Student: How can a binder grip a surface where greasy leucine, methionine and phenylalanine side chains lie among lysines and aspartates?

Tutor: It has to cover nonpolar groups without stranding the charges beside them. That is the problem at this site on bacterial guanosine-3',5'-bis(diphosphate) 3'-pyrophosphohydrolase. Every structure and binding outcome here is computed, not measured.

Student: The target sequence is: MADSINFEILIMKTPTLADAIELATKAHAGQTDQSGADYIGHPLRMAAAVDGEDAKIVAVLHDTIEDTFVTEEYLREAGYPEHIVAAVLALTKRPDEEGSDEGYARFVERASQNPLARQVKLADLHDNMDLTRISNPKKKDFKRMKRYQRALDFLSNIA

The starting binder, a 63-residue minibinder, is: QPLSRREEIIRAAQRFYRSFLRIIREESSSSSSSSSSSEEAAEDEEDARELIKAVISQYLAAQ

Each mutant is compared with the best design so far, the parent. What does V55I do in the binder's second helix, where valine rests against the target's L131?

Tutor: Predicted affinity rises, and this becomes the parent. I55 keeps L131 and reaches the target's M129, so its extra carbon probably fills nonpolar space. The binder's Q58 also gains a hydrogen bond to the target's Q149.

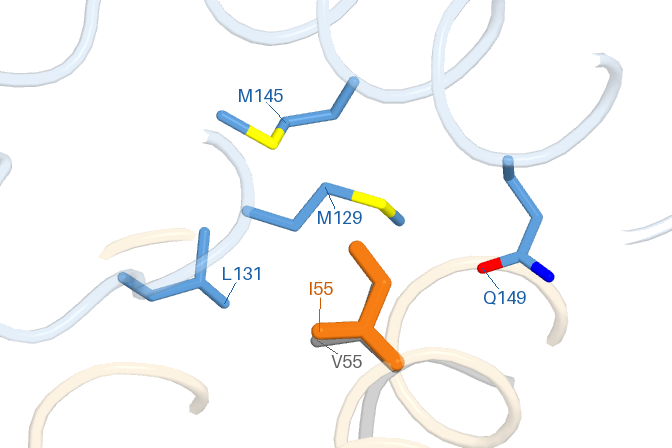
V55I near M129, L131, M145 and Q149, with the old side chain gray, the new one orange and target residues blue. The close-ups each come from a single predicted structure, whose polar contacts are dashed; only those that persist from model to model count as bonds in the text.

Student: And S36E, at a second-helix serine with no lasting target contact?

Tutor: The prediction holds steady, so the parent stays. Glutamate finds no partner either.

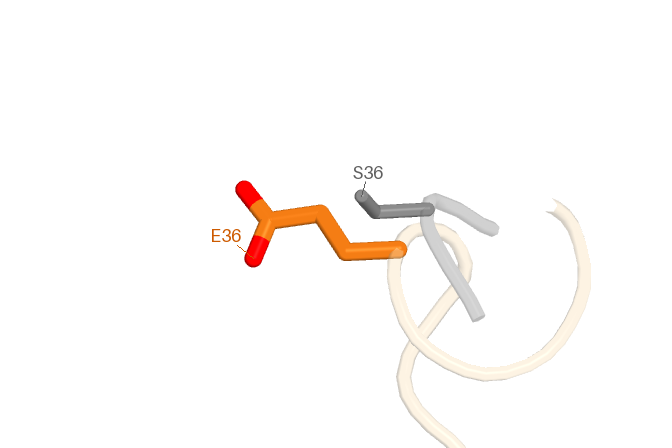
S36E, with no target residue close enough to draw.

Student: What about E8D in the first helix, where glutamate grazes the target's T132?

Tutor: It is expected to be neutral and is not kept. Aspartate retains the charge and the same faint contact.

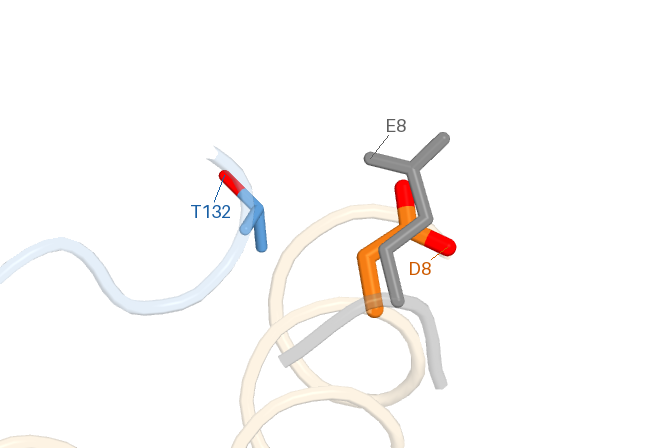
E8D beside the target's T132.

Student: Suppose A13M comes with Q58H. A13 brushes the target's L131, while Q58 hydrogen-bonds to Q149 and lies against L152.

Tutor: Predicted affinity falls. The mutant has no reliable modelled placement, so neither change can be singled out.

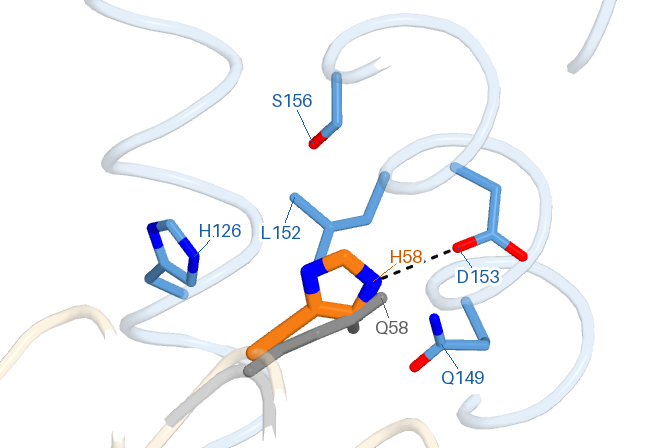
Q58H with the target's H126, Q149, L152, D153 and S156.

Student: R15 hydrogen-bonds to the backbone of the target's I134. How does R15K fare?

Tutor: About level with the parent, which stays. Lysine loses that bond and merely skims S135, suggesting the bond contributes little.

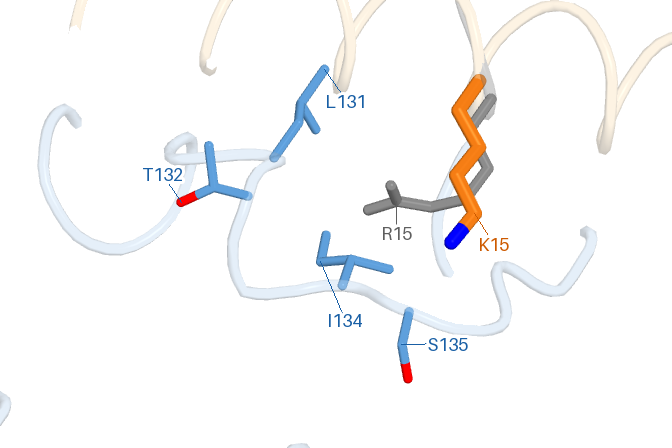
R15K near the target's L131, T132, I134 and S135.

Student: F16 nestles among the target's L131, I134, P137, D141, F142 and M145. What happens with F16Y?

Tutor: It is expected to hurt, and no trustworthy bound arrangement emerges. The added hydroxyl may lack room or a partner in this largely nonpolar pocket.

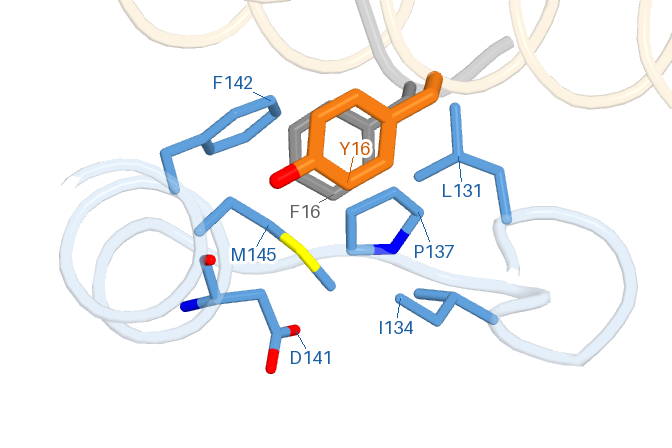
F16Y among the target's L131, I134, P137, D141, F142 and M145.

Student: Take D44Q with Y59R, both in the second helix. D44 has no stable contact, and Y59 leans on the target's D130.

Tutor: Predicted affinity rises sharply, and both changes enter the parent. R59 stays against D130, forms a salt bridge with it and hydrogen-bonds to the backbone of H126. Q44 only grazes K139, and Q58 loses its bond to Q149. Pairing arginine with an acid is the likelier explanation, though neither change appears alone.

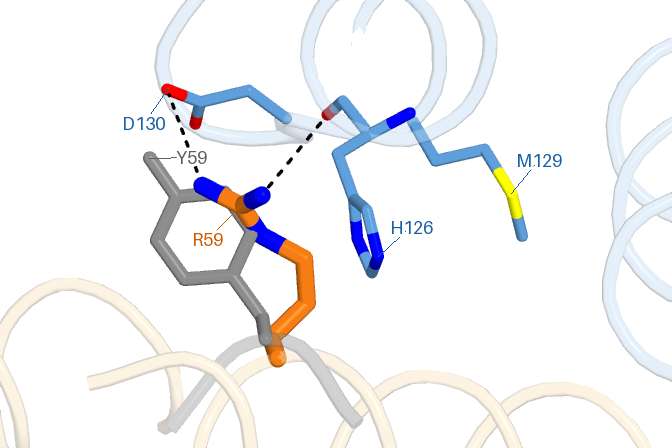
Y59R with the target's H126, M129 and D130.

Student: A48 sits against the target's F142. What does A48L bring?

Tutor: A fall in predicted affinity. Leucine still meets F142, but the binder's F16 loses I134 and A54 loses Q149. Although E27 gains contact with K139 and Q58 regains its bond, the extra bulk may shift the binder out of its fit.

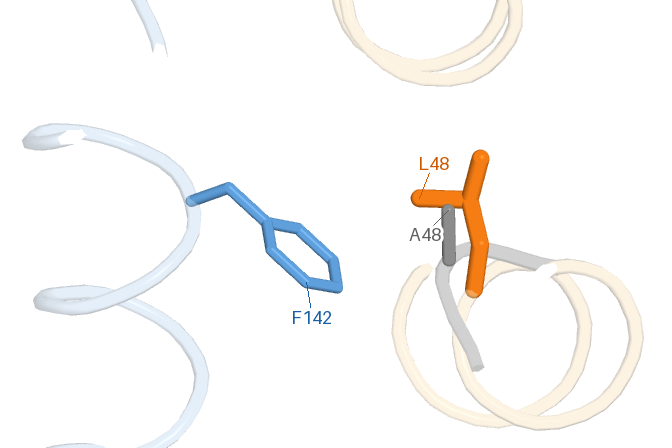
A48L beside the target's F142.

Student: In this parent, R15 only brushes the target's L131, T132 and I134. And with R15I?

Tutor: Predicted binding hardly moves, so arginine stays. Isoleucine makes no lasting contact, which suggests a peripheral position.

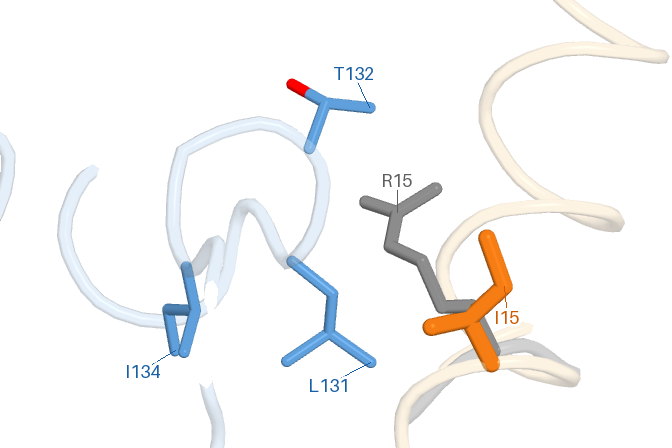
R15I near the target's L131, T132 and I134.

Student: How about F16L with S19F? F16 occupies its pocket, and S19 touches the target's P137.

Tutor: Together they are expected to hurt badly. L16 keeps L131, I134 and P137 but loses D141, F142 and M145. F19 meets P137 and K138, and neighboring contacts rearrange. An underfilled pocket is plausible, but the new ring could also be responsible.

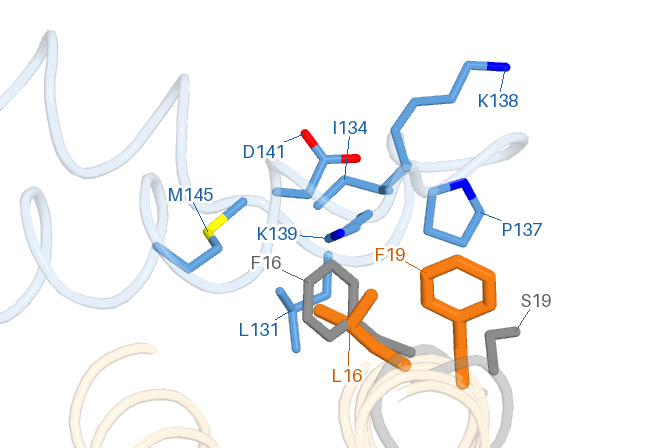
F16L and S19F with the target's L131, I134, P137, K138, K139, D141 and M145.

Student: And I24L, where isoleucine just reaches the target's K139?

Tutor: The prediction is essentially unchanged, as is the parent. Leucine drops a contact that probably matters little.

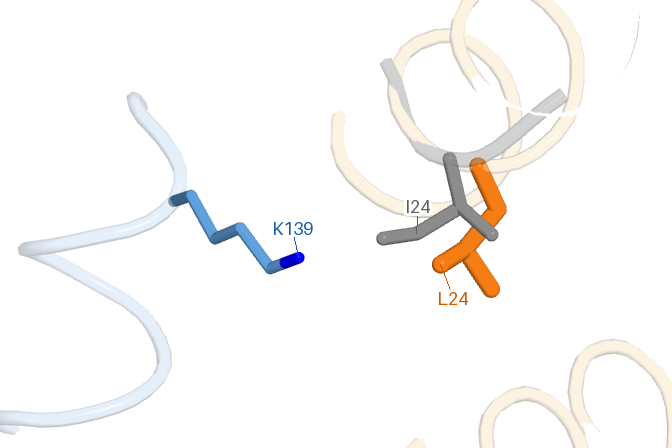
I24L near the target's K139.

Student: A54 lies against the target's Q149. What follows from A54G?

Tutor: Predicted affinity drops. Glycine scarcely reaches Q149, though the backbone of I55 gains a hydrogen bond to it and A62 meets H126. Losing the methyl group may cost both packing and helix stability.

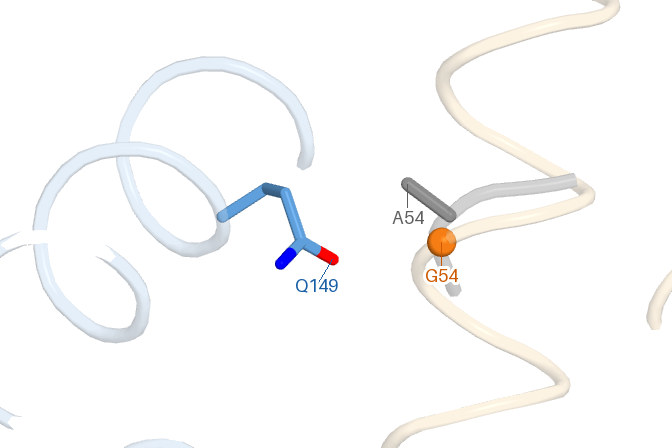
A54G beside the target's Q149.

Student: Consider Q44D with L51F. Q44 grazes the target's K139, while L51 touches F142, M145, K146 and Q149.

Tutor: Predicted affinity falls steeply. D44 has no steady partner, F51 loses F142, and the binder's I55 loses a contact it has with M145 in the parent. The ring may fit poorly, but restoring the acid could contribute too.

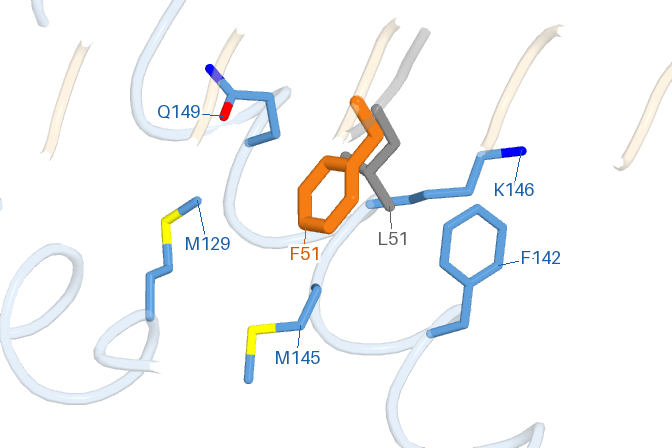
L51F with the target's M129, F142, M145, K146 and Q149.

Student: A12 rests against the target's L131 and T132. What if A12Y accompanies F16L in the neighboring pocket?

Tutor: The expected loss is large, and the binder cannot be placed with confidence. Crowding at 12, a gap at 16, or both could explain it.

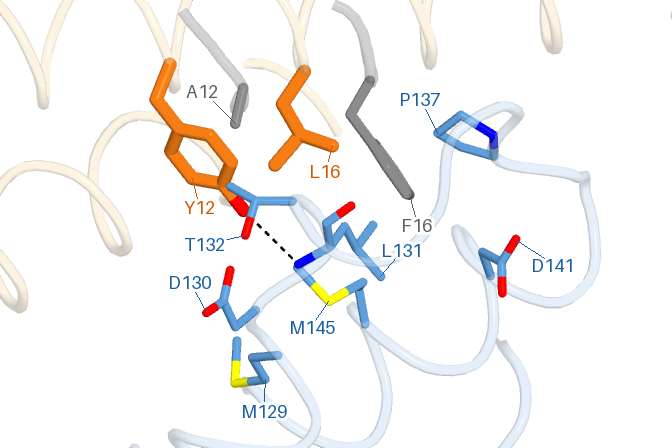
A12Y and F16L with the target's M129, D130, L131, T132, P137, D141 and M145.

Student: And A12L with A48Y, replacing the alanines facing L131 and T132 on one side and F142 on the other?

Tutor: That is expected to hurt greatly, again without a dependable complex. Both changes add bulk where the surfaces seem close already, and their effects cannot be separated.

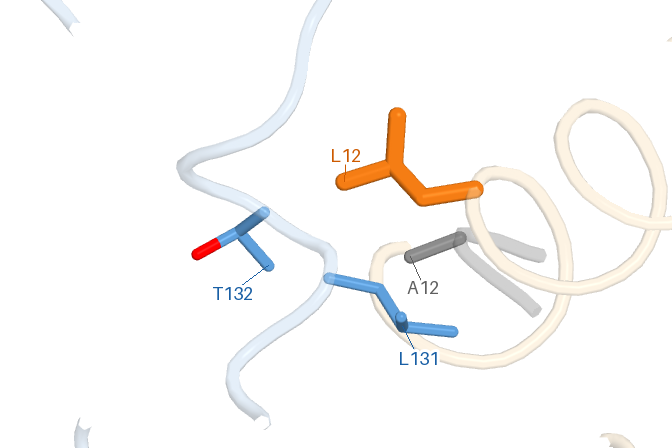
A12L beside the target's L131 and T132.

Student: What does R15K do on the present parent, with its light contacts to L131, T132 and I134?

Tutor: It makes no real predicted difference and is left behind. Lysine once more skims S135.

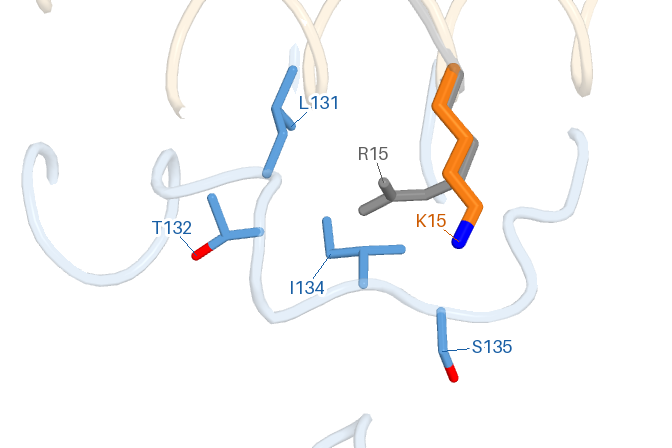
R15K with the target's L131, T132, I134 and S135.

Student: Then A12K together with R15K, where both old residues face L131 and T132?

Tutor: Predicted affinity plunges. K12 touches only T132, and K15 has no steady contact. The binder also loses R5's salt bridge to D130, I55's contact with M145 and R59's bond to H126. Since R15K alone is neutral, A12K is the probable cause, perhaps by wedging a long, charged side chain into a tight spot.

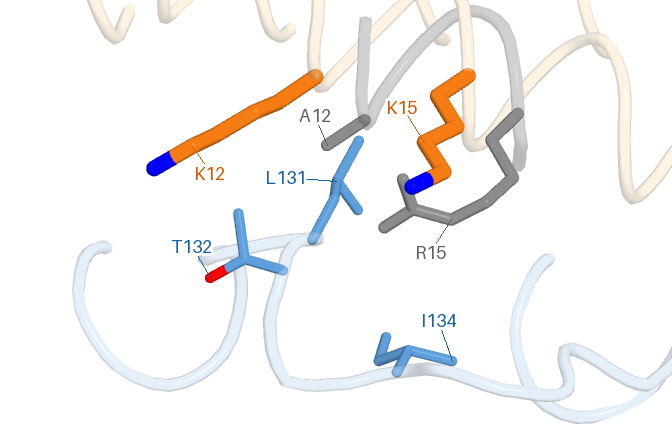
A12K and R15K near the target's L131, T132 and I134.

Student: What about F20I with D47E? F20 lies against the target's F142, and D47 only brushes F142 and K146.

Tutor: The pair is expected to help, and both changes are kept. I20 retains F142, while E47 lies along K146 and forms a salt bridge with it. E27 gains contact with K139 and Q58 bonds to Q149, though F16 loses F142 and A54 loses Q149. Glutamate's longer reach may explain the gain, but F20I could share the credit.

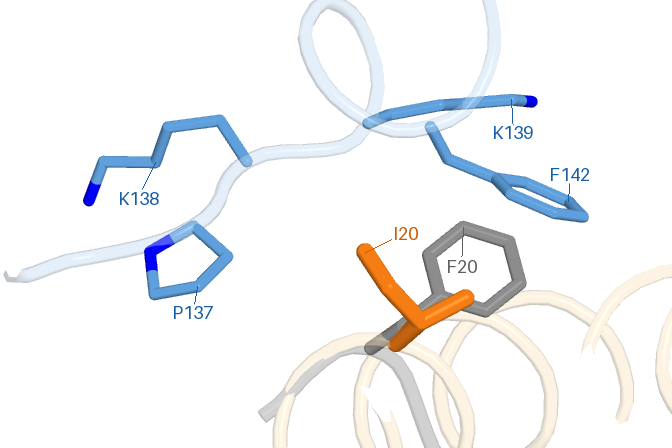
F20I with the target's P137, K138, K139 and F142.

Student: Which design comes out best overall?

Tutor: That last mutant, carrying F20I, D44Q, D47E, V55I and Y59R. Its interface is modelled with confidence, and its predicted binding is far better than the start's.

Its sequence is: QPLSRREEIIRAAQRFYRSILRIIREESSSSSSSSSSSEEAAEQEEEARELIKAIISQRLAAQ

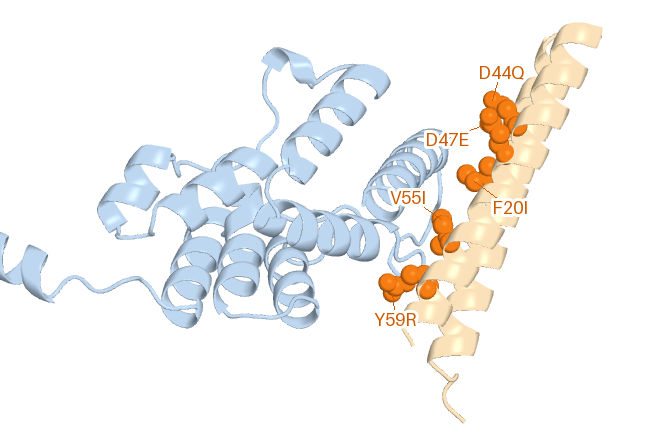
The final complex, with the target pale blue, the binder pale orange and side chains that differ from the start as orange spheres.

Student: So what does this target want from a binder?

Tutor: The predictions favor a fitted nonpolar core: phenylalanine at binder position 16, leucine at 51 and isoleucine at 55, together covering the target's M129, L131, I134, P137, F142 and M145. Isoleucine at 20 also meets F142. Around them they favor complementary charges, with R5 and R59 at the target's D130, E27 at K139 and E47 at K146, though none is examined in isolation.

They favor small alanines at 12, 48 and 54, while binder positions 8, 15, 24 and 36 tolerate the changes tried. They argue against bulk at 12 or 48, glycine at 54 and tyrosine at 16, and, less certainly because of accompanying changes, leucine at 16 or phenylalanine at 51.